# Tuning an antibody against a bacterial antibiotic biosynthesis monooxygenase

The starting design is an antibody Fv whose loops gather around a helical stretch of its target, a bacterial antibiotic biosynthesis monooxygenase. Every structure and effect here is predicted, with no input from binding measurements.

Target: MRHDAPLTEREDTARPAPGGPHAFTVEFRLKPGCAEAFMDLLTPVLDAMRHEPTFINAVLHRDPEDANRFMLYETWADLQDVIEVQIGRPYRQAFWDRLPDLLAEPRRIGTWQPMRSDFAFFSAW

Starting design: VH: QVQLVQSGAEVKKPGASVKVSCKASGYNIAAHPVNWMRQAPGQGLEWMGWIYAFLDLSTYADKFQGRVTFTLDTSISTAYMELSRLRSDDTAVYYCARLPEPYDEGDYWGQGTLVTVSS VL: DVVMTQSPLSLPVTLGQPASISCRSSQSVKNVYNEDALHWYLQKPGQSPQLLIYLASNRYSGVPDRFSGSGSGTDFTLKISRVEAEDVGVYYCMQGVYLPYTFGQGTKLEIK

The predicted pose of the binder on its target:
Amino acid sequence: MRHDAPLTEREDTARPAPGGPHAFTVEFRLKPGCAEAFMDLLTPVLDAMRHEPTFINAVLHRDPEDANRFMLYETWADLQDVIEVQIGRPYRQAFWDRLPDLLAEPRRIGTWQPMRSDFAFFSAW
Amino acid sequence: QVQLVQSGAEVKKPGASVKVSCKASGYNIAAHPVNWMRQAPGQGLEWMGWIYAFLDLSTYADKFQGRVTFTLDTSISTAYMELSRLRSDDTAVYYCARLPEPYDEGDYWGQGTLVTVSS
Amino acid sequence: DVVMTQSPLSLPVTLGQPASISCRSSQSVKNVYNEDALHWYLQKPGQSPQLLIYLASNRYSGVPDRFSGSGSGTDFTLKISRVEAEDVGVYYCMQGVYLPYTFGQGTKLEIK
Repeated sequence: MRHDAPLTEREDTARPAPGGPHAFTVEFRLKPGCAEAFMDLLTPVLDAMRHEPTFINAVLHRDPEDANRFMLYETWADLQDVIEVQIGRPYRQAFWDRLPDLLAEPRRIGTWQPMRSDFAFFSAW
Repeated sequence: QVQLVQSGAEVKKPGASVKVSCKASGYNIAAHPVNWMRQAPGQGLEWMGWIYAFLDLSTYADKFQGRVTFTLDTSISTAYMELSRLRSDDTAVYYCARLPEPYDEGDYWGQGTLVTVSS
Repeated sequence: DVVMTQSPLSLPVTLGQPASISCRSSQSVKNVYNEDALHWYLQKPGQSPQLLIYLASNRYSGVPDRFSGSGSGTDFTLKISRVEAEDVGVYYCMQGVYLPYTFGQGTKLEIK
């Protein structure tokens, strides 16, 4: 599989992305009782994707008023990489396969081009 | 077998709109971008844009921005391209296609749909 | 937009002889993995385009080994070692790294 191996032996950084960074906001509305299964499936994806050379950041949110609602904010260096490579990563496939059964409705997705980025790292949570 | 089947030829007058359909079989049409290309008679290929339902995302080449709309009906596995305010230079064969990806390297094109714009 | 320039635009060839088609891009077509996102298509008369070579040098499934691709960055070549009658059509290079995706003008291969 092309793009399966980490770039551990090379000094390769991701090349500058042709269209620049893209951010996604993904809203998940779960069926009652599905939050634990959702997190069990999503956590390995988040743990792996943070090491991708094109990964920039991610913040997982939960709705303080609805235990079944989550929002994932994520930024990647290259939109075509997300479409052609990241979505197809083997470590995502269990999540993709099971997600429809956990959702009360289809994901709501926004796609954005960052204009300004001001982050401070969270202290321990 | 992956297959893309398009709607039949159309004749339109300048200023009208056309809506070309592209029905997918053998795969989940929402799981891969659907690309749209066109080819004027005797000319080369031109990419118009794509729709990728998995990300709820459509991208239009600047030349077509504001005149073209891509939609997708997953219940019937069909993508649509609607081009408005037609001009004679929009006369072309329009193609839908699924292009190769690293994890699924198949290349699949519809048979093409001739749209003729004449007064 | 990335401009893809093919040469020649018309290529008459004797059966059994080699053929070579050049494609030049106005900027590098390397993706974020340093692969050349340069693809070659053949459109036979009356047909949809069909993929021959992807990522500059990889032969698509079912494509005869007389077709080969080479090059890197901005300069690419498609070669046919021995032209057959079924090779007649228009050849296009395409870059798949920058939106809009762009095609070369086409090279019409004919048997003379």

Numbering runs sequentially along each chain, and antibody residues are marked heavy or light. The target helix spans L79 to G88. CDR-H2 covers its hydrophobic I83 and I87, CDR-H3 lies by E84 and V85, and the light chain meets Q80 and D81.

## Candidate 1

Problem: What do heavy E101->L (CDR-H3), light N31->L (CDR-L1) and light V97->R (CDR-L3) do together?

Solution: Predicted affinity rises, and this becomes the reference, the design that later substitutions build on. The pose shifts, and both leucines settle against target E84. Light 97 trades contact with target P18 for a salt bridge to D78. Removing a negative charge near one acid and adding a positive charge near another plausibly helps, though no substitution is isolated.

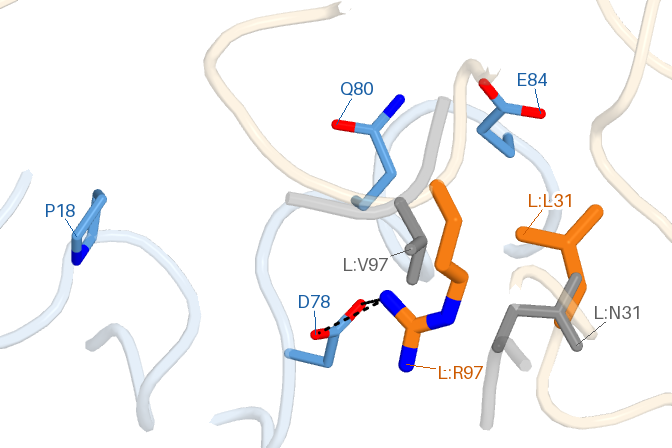
Light V97->R and N31->L, old side chains gray and new ones orange, with target P18, D78, Q80 and E84 in blue. Only one of the repeated predictions is pictured each time, with dashes for its possible hydrogen bonds; the text counts only contacts that most of the models share.

## Candidate 2

Problem: What follows the reversal light L31->N?

Solution: The candidate ranks about the same, so the reference stays. Asparagine gives up the leucine's contact with target E84 at no evident cost, suggesting that the earlier gain comes from heavy L101, light R97 or both.

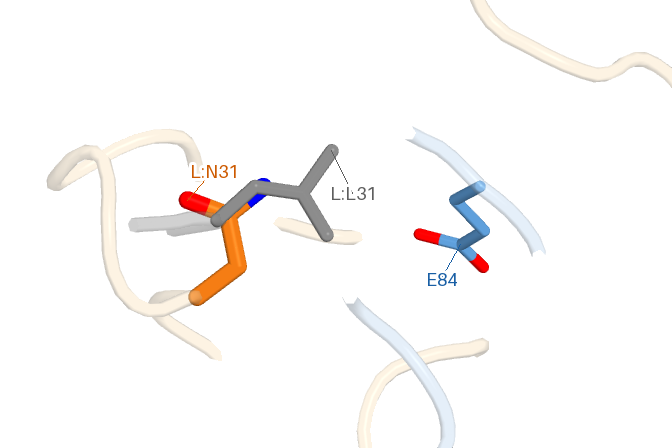
Light L31->N beside target E84.

## Candidate 3

Problem: How do heavy Y52->A and L57->V in CDR-H2 fare with light Y101->N in CDR-L3?

Solution: Computed binding goes down sharply, and none is kept. Heavy 52 still meets target I83 but loses I87, while heavy 57 retains target L79. Light 101 loses its hydrogen bond to target Q80. Shortening both tyrosines probably leaves the helix poorly covered.

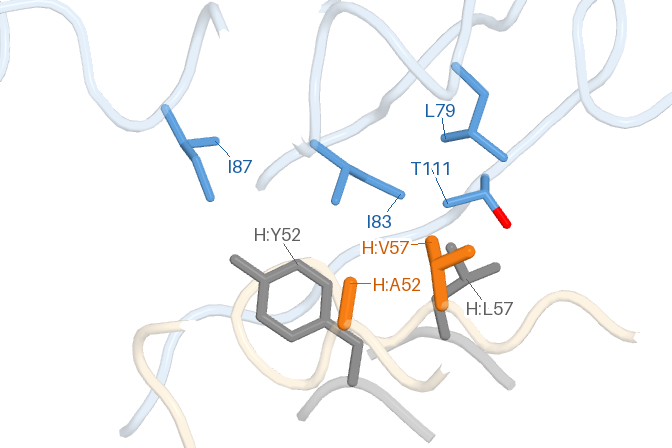
Heavy L57->V and Y52->A with target L79, I83, I87 and T111.

## Candidate 4

Problem: What comes of heavy Y52->F, heavy Y103->M (CDR-H3) and light Y33->D (CDR-L1)?

Solution: This set ranks far lower and is dropped. Heavy F52 preserves the tyrosine's packing. Heavy 103 exchanges target E84, G88 and a hydrogen bond to the I83 backbone for contact with V85. Light 33 loses target P53 and its hydrogen bond to E52, and only grazes V85. Aspartate may suit these acidic surroundings poorly.

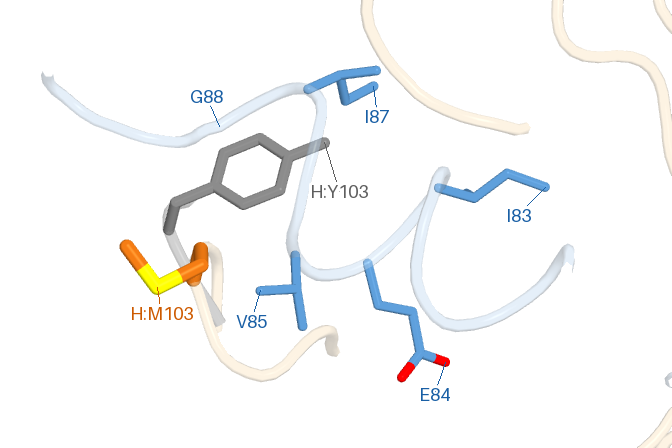
Heavy Y103->M with target I83, E84, V85, I87 and G88.

## Candidate 5

Problem: What does light V32->Y do in CDR-L1?

Solution: It is predicted to bind better and becomes the reference. Valine rests only on target T54, whereas tyrosine also reaches P53, D78 and D81 and hydrogen-bonds to D78. The larger side chain appears to fill space between the target's loops and helix.

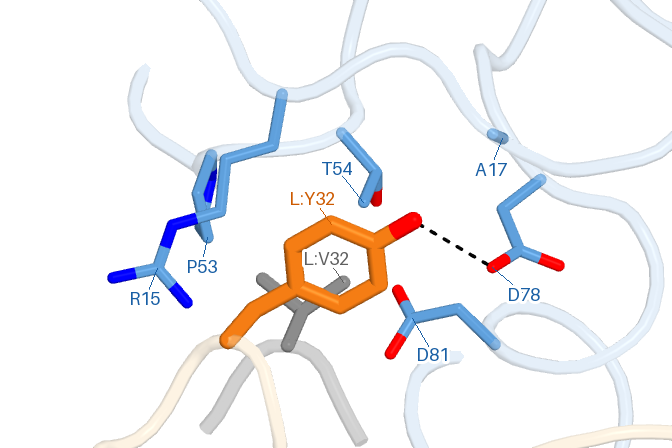
Light V32->Y with target residues including P53, T54, D78 and D81.

## Candidate 6

Problem: How does heavy Y103->M fare alone?

Solution: Predicted affinity holds steady, and the reference keeps tyrosine. Methionine maintains contact with target V85 and adds G88 and P90, so a ring seems unnecessary here. This points toward light Y33->D as the main liability in candidate 4, although the reference has since changed.

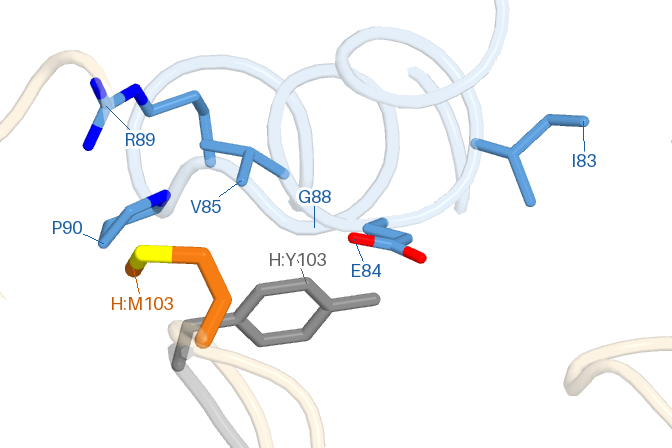
Heavy Y103->M with target residues including V85, G88 and P90.

## Candidate 7

Problem: What happens with heavy L101->E, heavy Y103->R and light R97->L?

Solution: Predicted affinity falls steeply, and the reference stands. No reliable pose emerges, so the new contacts are unknown. The substitutions return an acid to a position facing target E84, put a charge where tyrosine meets target V85, and remove the salt-bridge partner of target D78. Any of these could contribute.

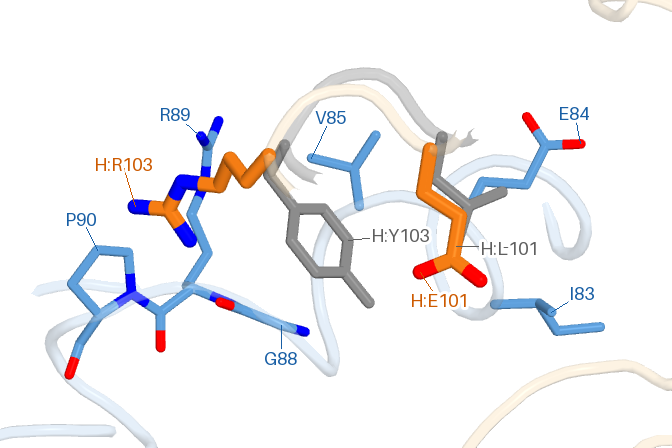
Heavy Y103->R and L101->E, overlaid on the reference pose, with target residues including E84, V85 and R89.

## Candidate 8

Problem: Where do heavy L55->F (CDR-H2), light R97->L and light L99->H (CDR-L3) leave the design?

Solution: It ranks far lower and is discarded. Again, the antibody cannot be placed with confidence. In the reference, heavy L55 touches target I87, light L99 meets target Q80, and light R97 pairs with target D78. Losing that arginine is common to candidates 7 and 8, which is suggestive but not proof.

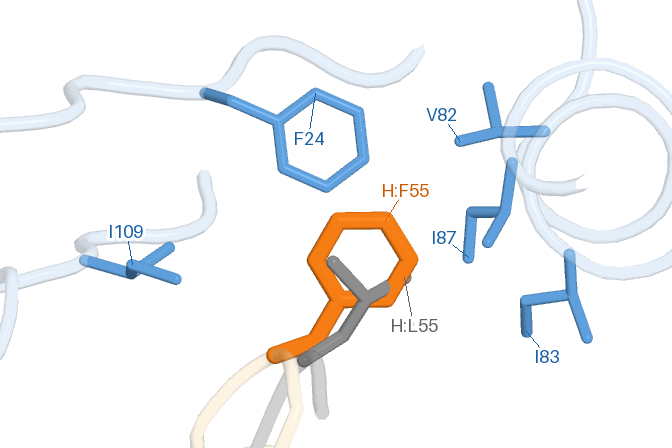
Heavy L55->F with target F24, V82, I83, I87 and I109.

## Candidate 9

Problem: What is the effect of heavy P102->V in CDR-H3?

Solution: Computed binding goes up, giving a new reference. Valine keeps proline's contact with target V85, adds packing against E84 and hydrogen-bonds to E84 through its own backbone. Proline has no backbone NH, so supplying that donor is a likely reason for the gain.

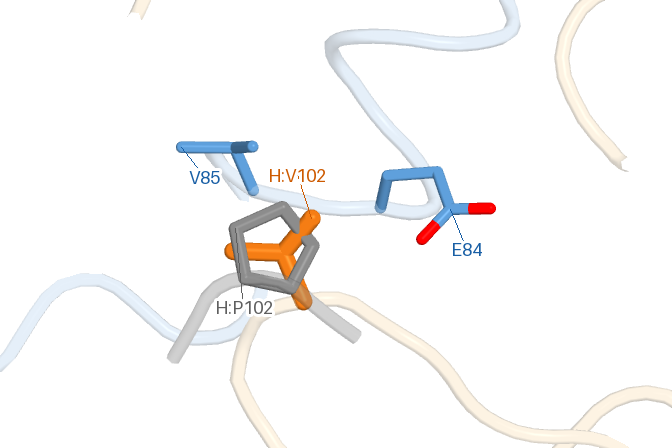
Heavy P102->V with target E84 and V85.

## Candidate 10

Problem: How does light Y32->H compare?

Solution: The ranking is essentially unchanged, and tyrosine stays. Histidine also lies against target T54, D78 and D81 and hydrogen-bonds to D78, so a smaller polar ring apparently does the same job.

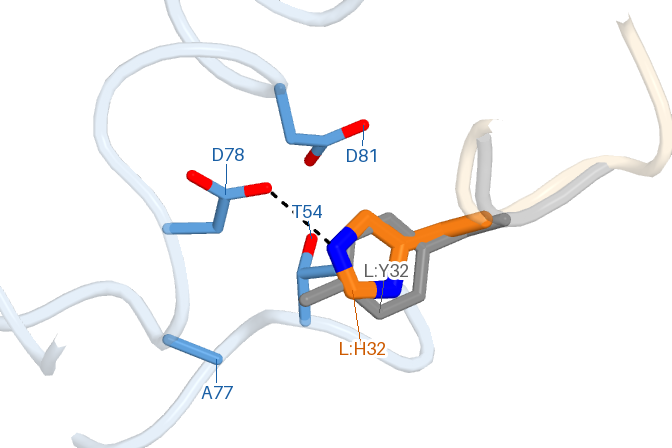
Light Y32->H with target T54, A77, D78 and D81.

## Candidate 11

Problem: What does heavy F54->M do in CDR-H2?

Solution: Computed binding stays level, and the reference is retained. Methionine loses packing against target R107 but keeps the backbone hydrogen bond to it, along with contacts to I87 and W96. A flexible hydrophobic side chain seems sufficient for this patch.

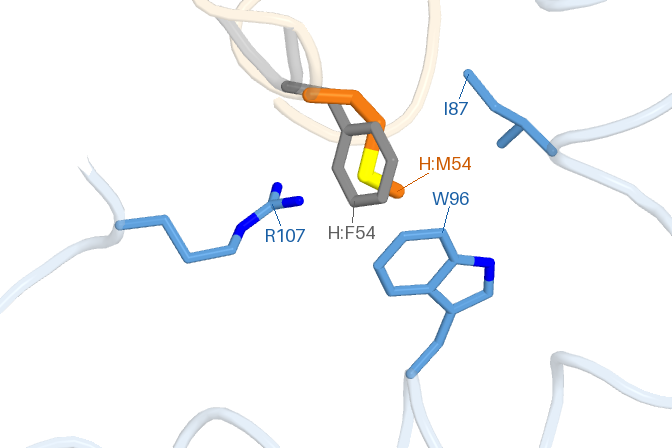
Heavy F54->M with target I87, W96 and R107.

## Candidate 12

Problem: What results from heavy Y103->G?

Solution: The candidate is predicted to bind much worse and is rejected. Tyrosine covers target E84, V85, I87 and G88 and bonds to the E84 backbone, whereas glycine makes no lasting contact. The pose shifts, and heavy V102 loses part of its hold on target E84. Given methionine's earlier tolerance, this position seems to need bulk, and glycine may also loosen the loop.

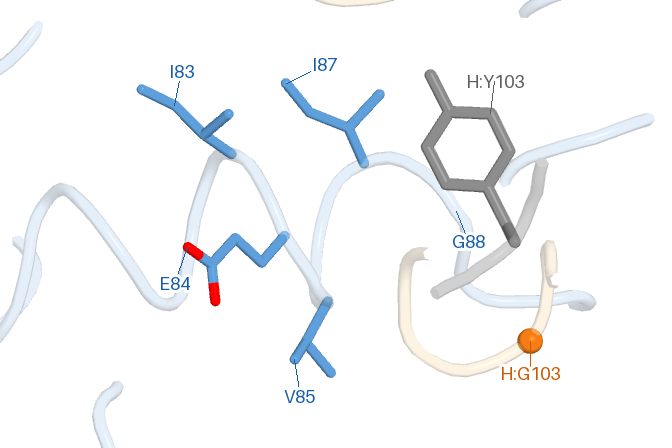
Heavy Y103->G with target I83, E84, V85, I87 and G88.

## Candidate 13

Problem: How do heavy V102->E, light Y32->N and light Y33->H perform together?

Solution: Predicted affinity falls a long way, so none carries forward. Heavy 102 loses its packing and backbone-to-backbone bond with target E84, and brings a like charge near it. Light 32 leaves target D78 and bonds to D81 instead. Light 33 keeps target V85 and R89 but loses E52, P53 and Q86. The costs cannot be separated.

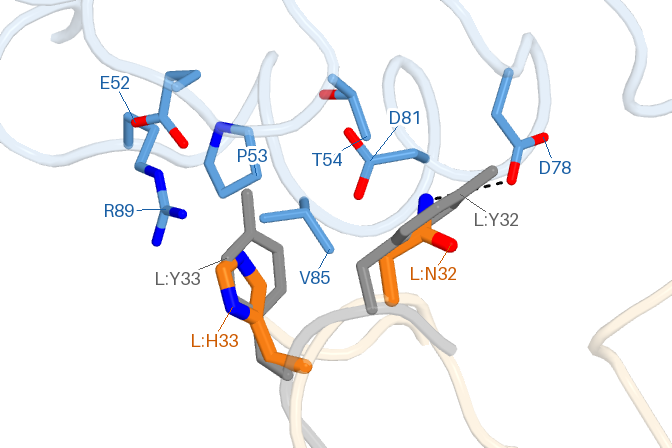
Light Y33->H and Y32->N with target residues including E52, D78, D81, V85 and R89.

## Candidate 14

Problem: What about heavy Y103->E with light Y33->D and Y101->F?

Solution: This candidate ranks lower, and the reference remains. Heavy E103 gains a salt bridge to target R89 but stops packing against E84 and I87. Light D33 loses the tyrosine's hydrogen bonds and just brushes target V85. Light F101 still touches target Q80 but lacks the hydroxyl to bond with it. The new ion pair apparently cannot offset these losses.

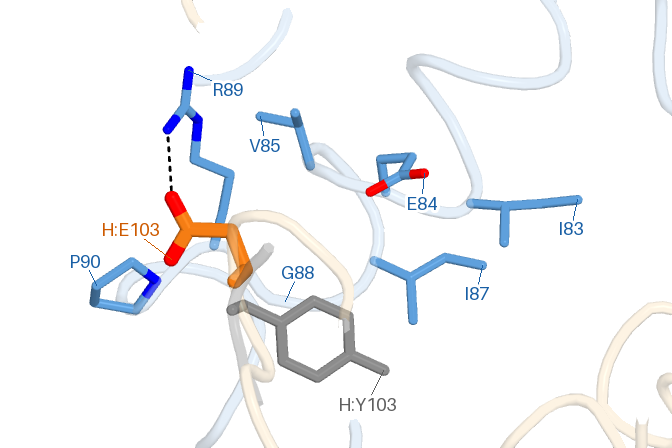
Heavy Y103->E with target residues including E84, V85, I87, G88 and R89.

## Candidate 15

Problem: What does heavy P100->H do in CDR-H3?

Solution: Computed binding goes far down, and proline stays. Proline only skims target E84 and histidine makes no stable contact, so direct contacts explain little. Nearby, however, heavy V102 loses its hydrogen bonds to target E84, and heavy Y103 its packing there. Proline probably holds the loop in shape.

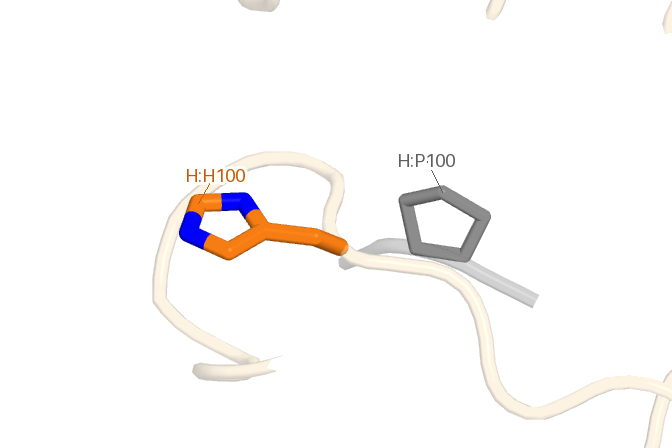
Heavy P100->H, with no target residue near enough to draw.

## Candidate 16

Problem: How does light Y32->K fare?

Solution: It is predicted to bind about equally well, leaving the reference in place. Lysine keeps the packing against target T54, D78 and D81 without the hydrogen bond to D78. Taken with tyrosine and histidine, this suggests that reach matters more than a ring or that bond.

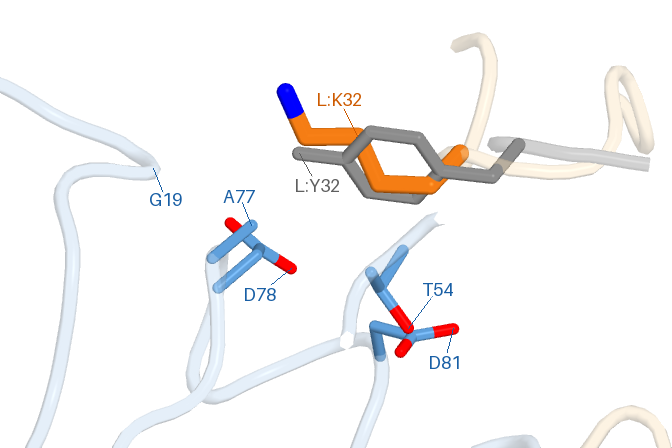
Light Y32->K with target G19, T54, A77, D78 and D81.

## Candidate 17

Problem: What follows heavy Y52->S, D56->N (CDR-H2) and V102->L?

Solution: The candidate ranks much lower and is set aside. Heavy 52 loses target I87, as in candidate 3, and heavy 56 loses a marginal contact with target I109. Heavy L102 keeps target V85 but neither touches nor bonds to E84. Leucine also has a backbone NH, so side-chain fit may matter too, though the effects are entangled.

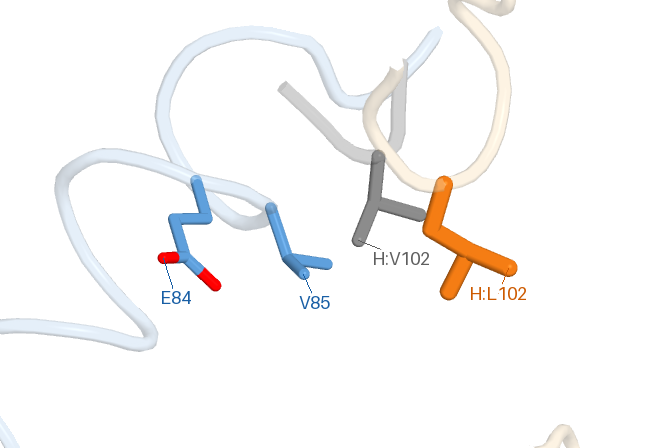
Heavy V102->L with target E84 and V85.

## The final design

Candidate 9 is the best overall and ranks far higher than the start, with a confidently predicted interface. It carries heavy E101->L and P102->V, and light N31->L, V32->Y and V97->R.

Final sequence: VH: QVQLVQSGAEVKKPGASVKVSCKASGYNIAAHPVNWMRQAPGQGLEWMGWIYAFLDLSTYADKFQGRVTFTLDTSISTAYMELSRLRSDDTAVYYCARLPLVYDEGDYWGQGTLVTVSS VL: DVVMTQSPLSLPVTLGQPASISCRSSQSVKLYYNEDALHWYLQKPGQSPQLLIYLASNRYSGVPDRFSGSGSGTDFTLKISRVEAEDVGVYYCMQGRYLPYTFGQGTKLEIK

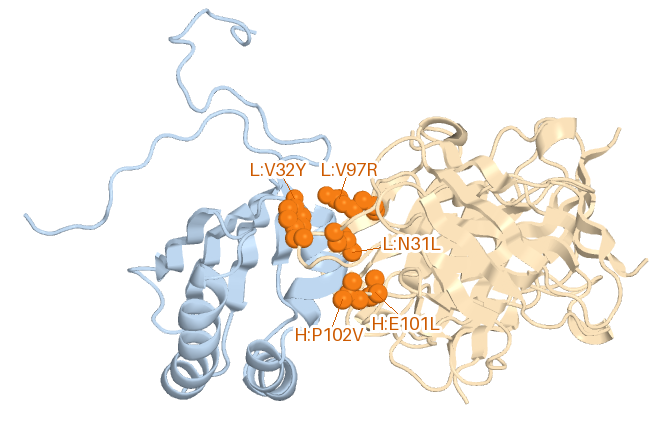
The final complex, with the target pale blue, the antibody pale orange and side chains that differ from the start as orange spheres.

## What this target wants

The predictions favor hydrophobic cover for target I83 and I87 from CDR-H2. An aromatic ring at heavy 52 reaches both, and phenylalanine or methionine serves at heavy 54.

Around target E84 and V85, they favor a well-shaped CDR-H3: proline at heavy 100, valine with its backbone donor at heavy 102, and a bulky residue such as tyrosine at heavy 103.

Near target D78 and D81, they favor a far-reaching side chain at light 32, whether tyrosine, histidine or lysine. Heavy Y52 and L101 and light Y33, R97 and Y101 also look worth keeping, though that evidence comes only from combined substitutions.

The clearest things to avoid are glycine at heavy 103 and histidine at heavy 100. Less directly, the predictions disfavor shrinking heavy 52 and adding acids beside the target's already acidic helix.